Tuning a nanobody against a CheW-like domain

An arginine sits beside a glutamate, on a strand that continues into a pair of valines. It marks our site on the target, a bacterial CheW-like domain-containing protein. All structures and binding effects here are model predictions, not experimental findings.

Target sequence: MNRSAQLLVFTLDEQRYALSLDLVERVVRAVAVTPLPDAPEIVLGIINVQGRIVPVINMRNCFRLQDKKLRPSDQFIILATARRTFALAVDAVLGVVKCPSGGVVSTGDILPRMERVEGVMILADGMILISDIEKILSLGDETALNDRLKEFGDLNAEVGDELPEQVNEQ

Starting nanobody: QVQLQESGGGLVQPGGSLRLSCAASGFTISDYPMRWYRQAPGEEREFVAFILNFGDLKNYADSVKGRFTISRDNGKNTLYLQMNSLKPEDTAVYFCVALIEGGTWSWGQGTQVTVSS

In silico complex, binder last:
Amino acid sequence: MNRSAQLLVFTLDEQRYALSLDLVERVVRAVAVTPLPDAPEIVLGIINVQGRIVPVINMRNCFRLQDKKLRPSDQFIILATARRTFALAVDAVLGVVKCPSGGVVSTGDILPRMERVEGVMILADGMILISDIEKILSLGDETALNDRLKEFGDLNAEVGDELPEQVNEQ
Amino acid sequence: QVQLQESGGGLVQPGGSLRLSCAASGFTISDYPMRWYRQAPGEEREFVAFILNFGDLKNYADSVKGRFTISRDNGKNTLYLQMNSLKPEDTAVYFCVALIEGGTWSWGQGTQVTVSS
């Protein structure tokens, strides 16, 4: 039980967001994303992380922000949840903050339309939107994604390994 | 095979210093965030320090901030925890920890630190 949970802070545009540090496998520079045909809209595509095929989530789509083309300066946060490993495409990782006791306001009270935000940390210099990682992929999205990944894997097996490793230390 | 081996613990007087080491094998520590946790007898494991694999971002529990420093030597594939101004409440088994390979938490065996007058 951790009342002082540590949060990794990232940005999309000028807005700060956060997620549990316990889920963070690694942070890397953005690499080219391979499109995954017929994947859920929230999925940008896939990348190869040391032999694992990892879906990349369009965080702008998650928060209903204007789409932007991935840039070399963008970063991927690779998360390991109980259900799966996936990557979040973000503008930049800023740092880590401690989630204060009583400093988080539930979104139901203030931001009722922010489905993928579990709370807001209000600070003197603005706010940080705490992401609800479990709500990023719906069960329907998970099923569709699994089907597309299986099809991708079957095709690679028939024609050989097509996707080179894209994520190493840089 | 991923392995983490801590060393450098021991008995020290209050106000003293220790440097813990964690030798890693089976993976490259510069590729992954590395963490220190500790566990006092009868207590839950407690976060101590974190170092991100990207940039030089570090984070500490409030109870150790300003006294402990996490670092790594990528050439030796080794993580460190420099502990200064030690207090009796720092007495614990200290663990080196990584989350790697699709969500697997890898823990070292731990090294005992005892701060006693």

Numbering runs sequentially along each chain, with no antibody scheme. Every mutation is in the binder, and each variant is built on and compared with the current lead, initially the starting nanobody.

1. In CDR2, Phe50 packs against target Leu21 and Val96, while Asn53 touches target Arg26 and hydrogen-bonds to the Val27 backbone. Would the F50L, N53D variant outcompete the current lead? No, it is predicted to lose. The model cannot place it reliably. A smaller hydrophobe or the loss of asparagine's hydrogen-bond donor could be responsible.

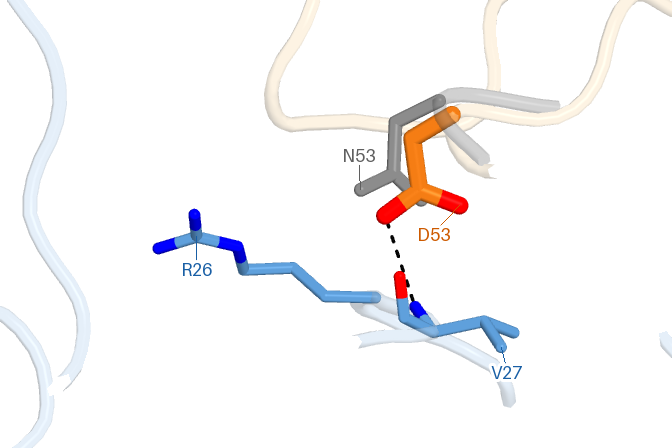
N53D near target Arg26 and Val27, with the old side chain gray, the new one orange and target residues blue. Dashes in these pictures mark polar contacts in a single prediction; the text follows the consensus of the predictions, so the two can differ.

2. Tyr32 in CDR1 rests on target Glu25 and Arg26 and hydrogen-bonds to Gln50. Could you say whether Y32M is favourable for binding? It is predicted to be unfavourable. No dependable binding mode emerges, perhaps because methionine has neither the ring nor the hydroxyl.

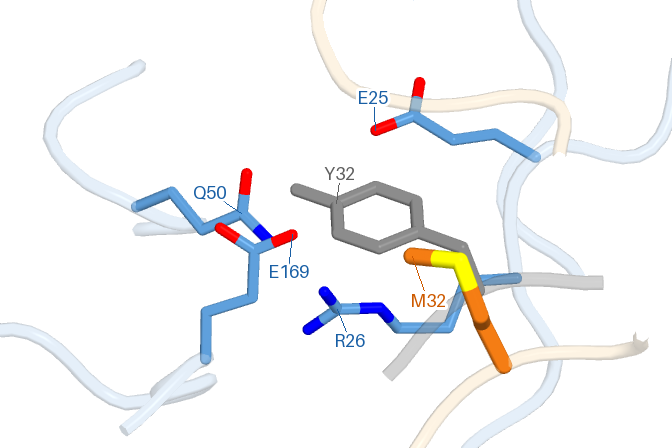
Y32M with target Glu25, Arg26, Gln50 and Glu169.

3. Arg35 in CDR1 hydrogen-bonds to the backbone of target Leu21 and Val24, and Asn53 to that of Val27. Is R35M with N53V a gain-of-affinity combination? No, predicted affinity falls. The variant's position is uncertain. Neither new side chain can donate a hydrogen bond, a plausible cause, though the two effects cannot be separated.

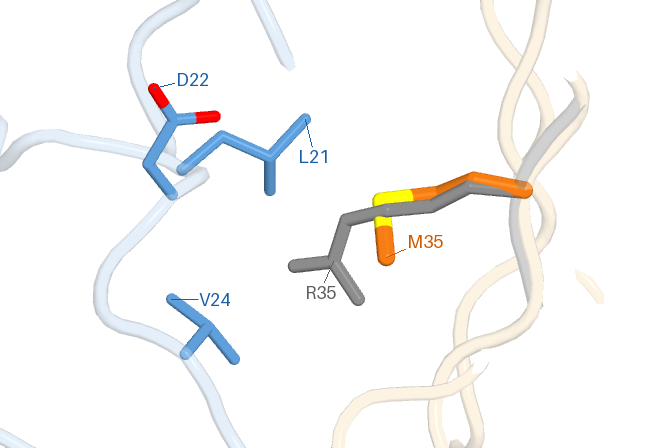
R35M near target Leu21, Asp22 and Val24, with the variant laid onto the earlier design's pose.

4. Gly102 in CDR3 makes a backbone hydrogen bond to target Glu25. Would you expect G102P to destabilise the complex? Yes, the model suggests so. It finds no convincing arrangement. Proline lacks a backbone NH and restricts the loop's shape, and either could disturb the approach to Glu25.

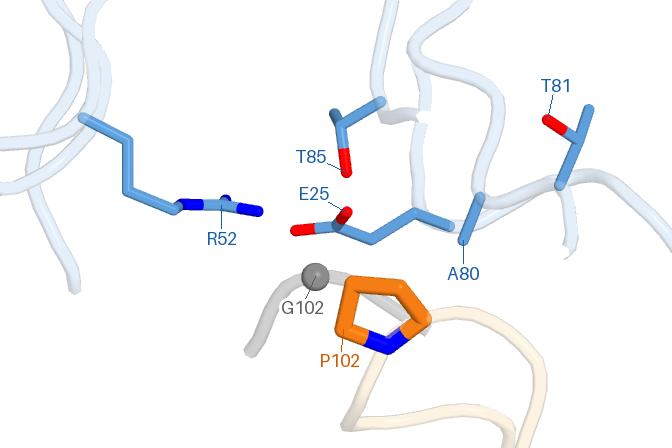
G102P with target Glu25, Arg52 and Ala80.

5. Return to Tyr32, lying against target Glu25 and Arg26 and bonded to Gln50. If Y32I is introduced, is binding predicted to drop? Yes, it is. The docking is again unreliable, and a short, branched hydrocarbon presumably cannot replace tyrosine's reach and polar tip.

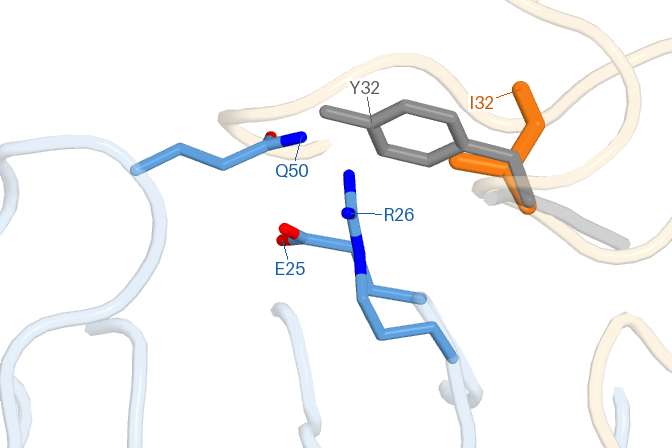
Y32I with target Glu25, Arg26 and Gln50.

6. Glu101 in CDR3 only grazes target Glu25 and Arg52. Is E101G something you would regret ordering? No, predicted binding improves, and this variant becomes the current lead. Gly101 makes a backbone hydrogen bond to Glu25. Removing a negative charge beside that acidic residue may be what helps.

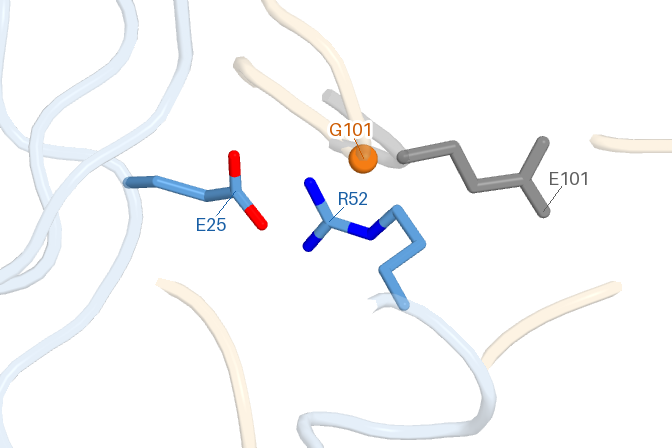
E101G with target Glu25 and Arg52.

7. Tyr32 still sits on target Glu25 and Arg26 and bonds to Gln50. Would Y32W outcompete the current lead? No, it is expected to lose. Tryptophan keeps the packing but drops the hydrogen bond, which suggests that an aromatic ring alone is not enough.

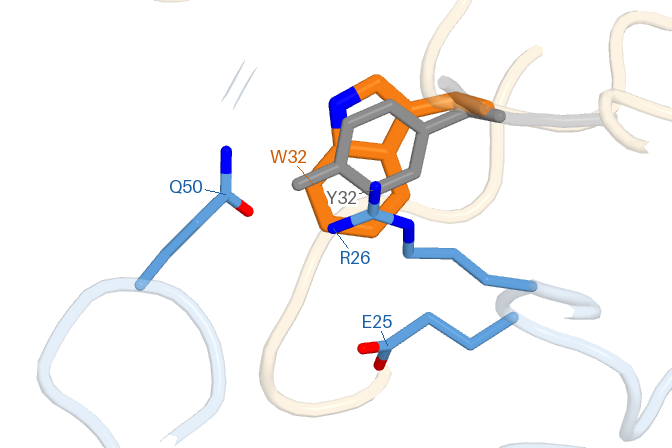
Y32W with target Glu25, Arg26 and Gln50.

8. Phe54 in CDR2 covers target Val27, Val28, Arg29 and Gln75. Is F54M a favourable change? It is predicted to be about neutral, so the current lead stays. Methionine keeps the strand contacts but leaves Gln75, and binder Asp31 loses its salt bridge to target Arg26. A flexible hydrophobe apparently covers this patch adequately.

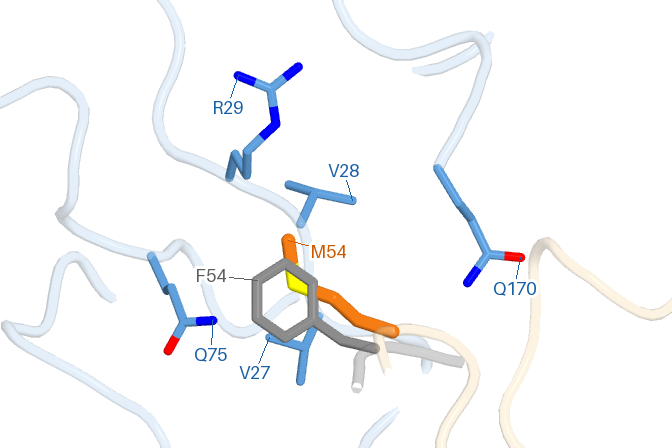
F54M with target Val27, Val28, Arg29 and Gln75.

9. Gly55 in CDR2 has no lasting contact with the target. Is G55P a gain-of-affinity substitution? Yes, predicted affinity improves greatly, and the mutation is carried forward. Proline packs against target Val93 and may also stiffen the loop in a useful shape. Elsewhere, binder Leu99 trades target Leu23 for Glu25, while binder Asp31 and Trp105 stop packing on target Arg26 and Asp22, respectively.

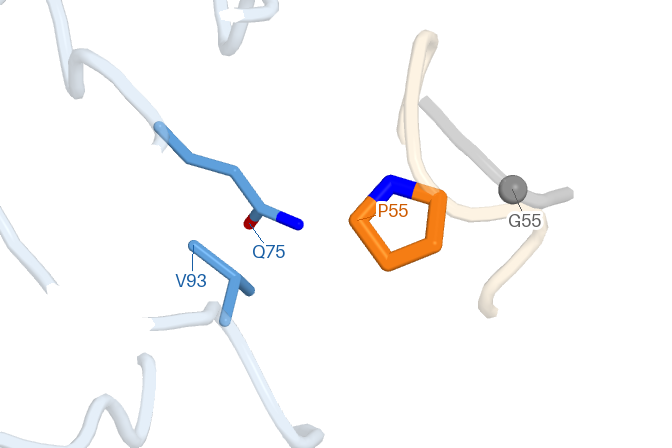
G55P with target Gln75 and Val93.

10. In the current lead, Tyr32 touches target Arg26 and bonds to Gln50. Would you expect Y32R to destabilise the complex? Yes, that is the prediction. Arginine forms a salt bridge with target Glu169 but brings positive charge close to Arg26. The Gln50 bond disappears, as does binder Gly102's bond to target Glu25, and these costs probably outweigh the new ion pair.

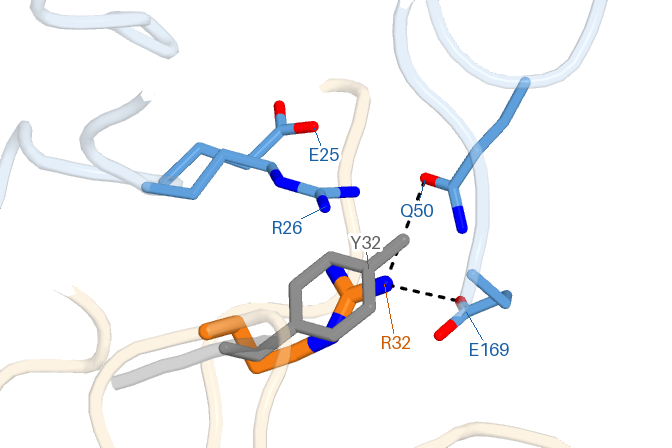
Y32R with target Glu25, Arg26, Gln50 and Glu169.

11. Arg35 holds the backbone of target Leu21 and Val24, and Pro55 meets target Val93. With R35N and P55I introduced, is binding predicted to drop? Yes, steeply. The model settles on no trustworthy complex. Asparagine may be too short to reach that backbone, and isoleucine gives up proline's rigidity; either or both could explain the fall.

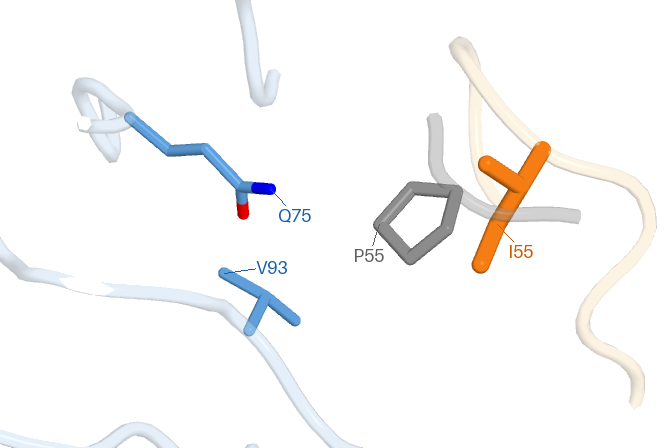
P55I near target Gln75 and Val93, with the variant laid onto the earlier design's pose.

12. Phe50 now packs against target Leu21. Would you regret ordering F50Y? Probably, as predicted binding gets much worse. Tyrosine touches both Leu21 and Val96, and binder Leu99 regains target Leu23, so the contacts do not explain the loss. One possibility is the cost of burying a hydroxyl among hydrophobic side chains.

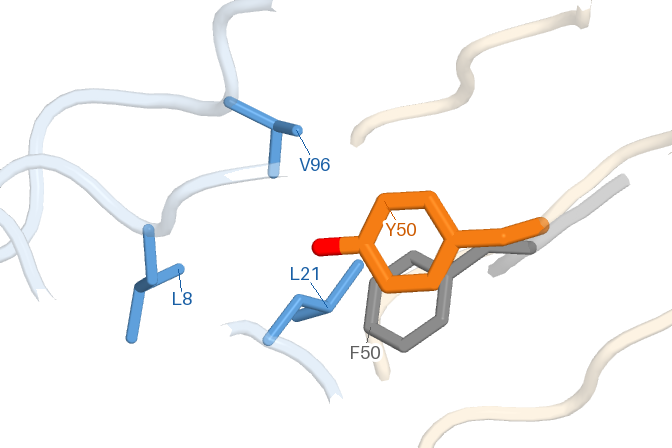
F50Y with target Leu8, Leu21 and Val96.

13. Asp31 in CDR1 hydrogen-bonds through its backbone to target Arg26, touches Glu169 and bonds to the Gln170 backbone. Leu57 in CDR2 rests on target Gly95. Would D31E with L57H outcompete the current lead? No, it is predicted to lose. Glu31 gains a salt bridge to Arg26 but drops the Gln170 bond, and His57 adds a bond to the target Val96 backbone. Binder Leu52 shifts from target Val27 to Leu8, and binder Phe54 leaves target Val28. That disturbed packing may outweigh the polar gains.

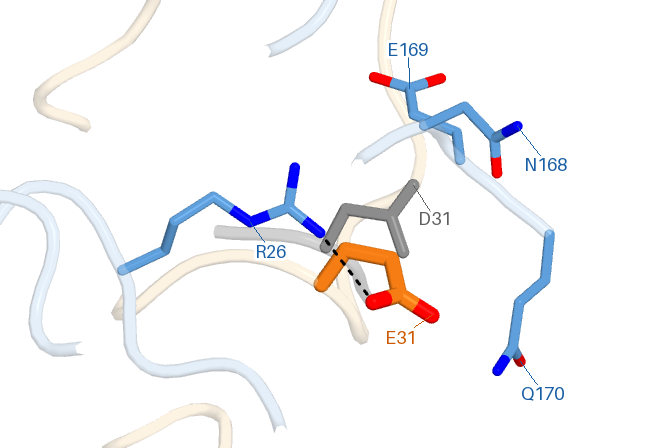
D31E with target Arg26, Glu169 and Gln170.

14. Gly101 at this stage only brushes target Glu25 and Arg52. Could you say whether G101H is favourable? The prediction is roughly neutral, and glycine stays. Histidine merely skims those residues, along with target Gln50 and Glu169. The position seems to have room for a side chain without gaining much from it.

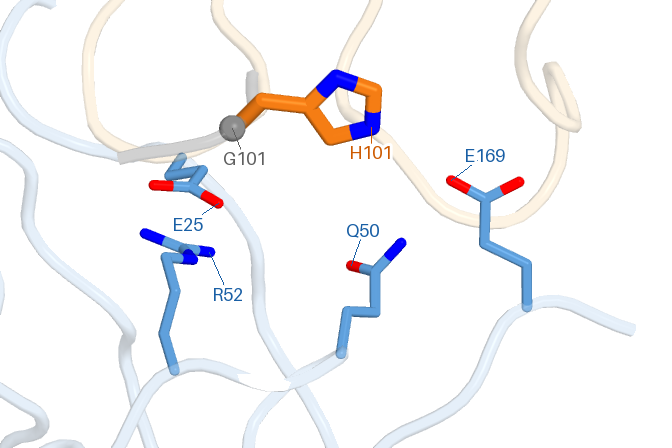
G101H with target Glu25, Gln50, Arg52 and Glu169.

15. Pro33 in CDR1 packs against target Glu25 and Arg26, and Leu57 against target Gly95. Is P33A with L57I a gain-of-affinity combination? Yes, predicted affinity rises, and both enter the current lead. Ala33 forms a backbone-to-backbone hydrogen bond with Glu25, while Ile57 keeps the Gly95 contact. In CDR3, the bond to Glu25 passes from Gly102 to Gly101, and Leu99 and Trp105 regain target Leu23 and Asp22. Freeing the backbone NH that proline lacks is an attractive explanation, but neither mutation is tested alone.

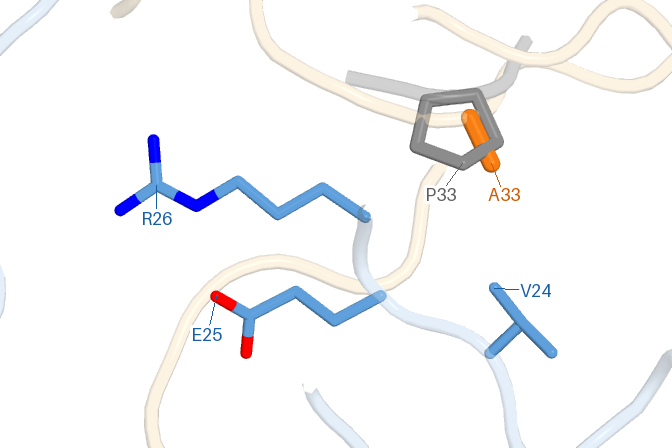
P33A with target Val24, Glu25 and Arg26.

16. Ser30 in CDR1 scarcely reaches target Gln170, and Ile57 lies on target Gly95. Would you expect S30L with I57Q to destabilise the complex? Yes, it is modelled as less stable. Leu30 finds no steady partner, Gln57 stays on Gly95, and binder Phe54 loses target Val28, although other contacts appear nearby. An exposed leucine or a more polar residue at 57 could be the cost.

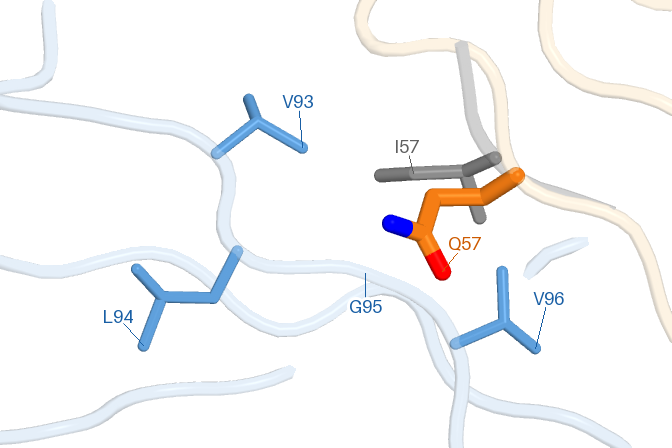
I57Q with target Val93, Leu94, Gly95 and Val96.

17. Phe50 touches target Leu21, and its CDR2 neighbour Leu52 touches target Val27. If F50Y and L52E are introduced, is binding predicted to drop? Yes, sharply. Both packing contacts survive, and Glu52 even bonds to the Val27 backbone. Burying polar groups here is probably costly, but F50Y already fares very poorly alone, so the glutamate's share is unknown.

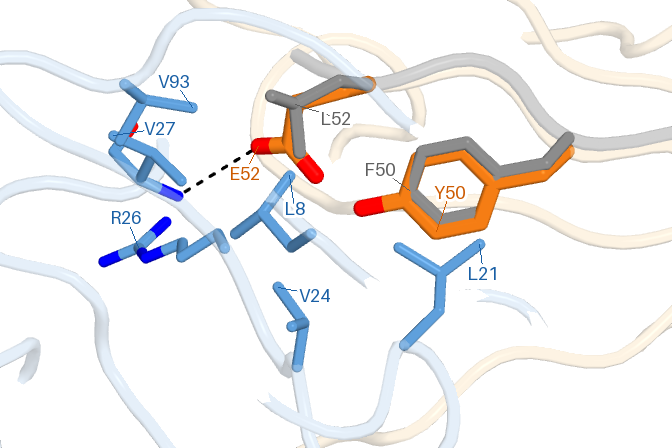
L52E and F50Y with target Leu8, Leu21 and Val27.

18. Gly101 now hydrogen-bonds through its backbone to target Glu25. Would you regret ordering G101V? Not really: predicted binding is about unchanged, and the current lead stays. Valine loses that bond and only grazes target Arg52, while binder Leu99 picks up target Val24. With histidine also tolerated, the earlier gain at 101 probably owes more to removing glutamate than to glycine itself.

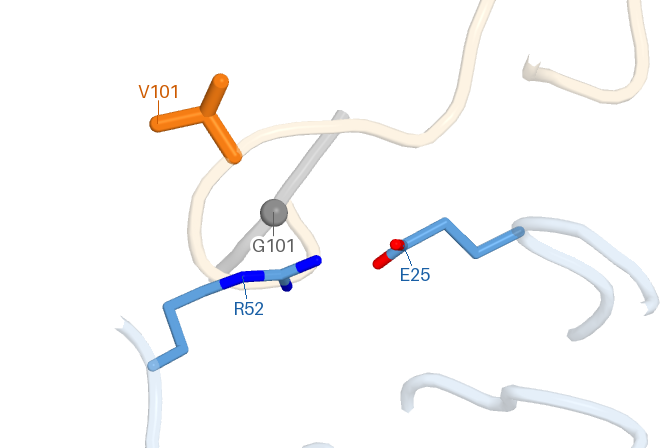
G101V with target Glu25 and Arg52.

The best design overall is variant 15, carrying P33A, G55P, L57I and E101G. Its interface is modelled with confidence, and it is predicted to bind far better than the starting nanobody.

Final nanobody: QVQLQESGGGLVQPGGSLRLSCAASGFTISDYAMRWYRQAPGEEREFVAFILNFPDIKNYADSVKGRFTISRDNGKNTLYLQMNSLKPEDTAVYFCVALIGGGTWSWGQGTQVTVSS

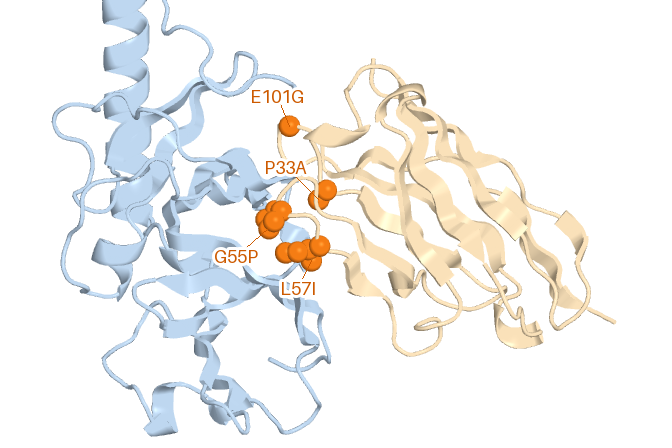
The whole final complex, with the target pale blue, the binder pale orange and side chains that differ from the start as orange spheres.

So what does this target want? Along its strand from Glu25 to Arg29, the predictions favour a binder that combines backbone hydrogen bonds with hydrophobic cover. Binder Ala33 and Gly101 bond to target Glu25, Asn53 bonds to the Val27 backbone, and Arg35 reaches the backbone of Leu21 and Val24. Arg35 and Asn53 look worth keeping, although they are only ever changed alongside another mutation. Tyrosine at 32 outperforms every replacement tried, probably by both packing on target Arg26 and bonding to Gln50.

In CDR2, the predictions favour nonpolar side chains: Phe50 on target Leu21, Leu52 on Val27, phenylalanine or methionine at 54 over Val27 to Arg29, and Ile57 on Gly95. Proline at 55, against target Val93, brings the largest predicted gain. In CDR3, position 101 accepts glycine, histidine or valine.

The models argue against glutamate at 101, proline at 102, arginine at 32 and especially tyrosine at 50. They also caution against chasing extra salt bridges or hydrogen bonds at the expense of the existing fit, since several variants gain such bonds and are still predicted to bind less well.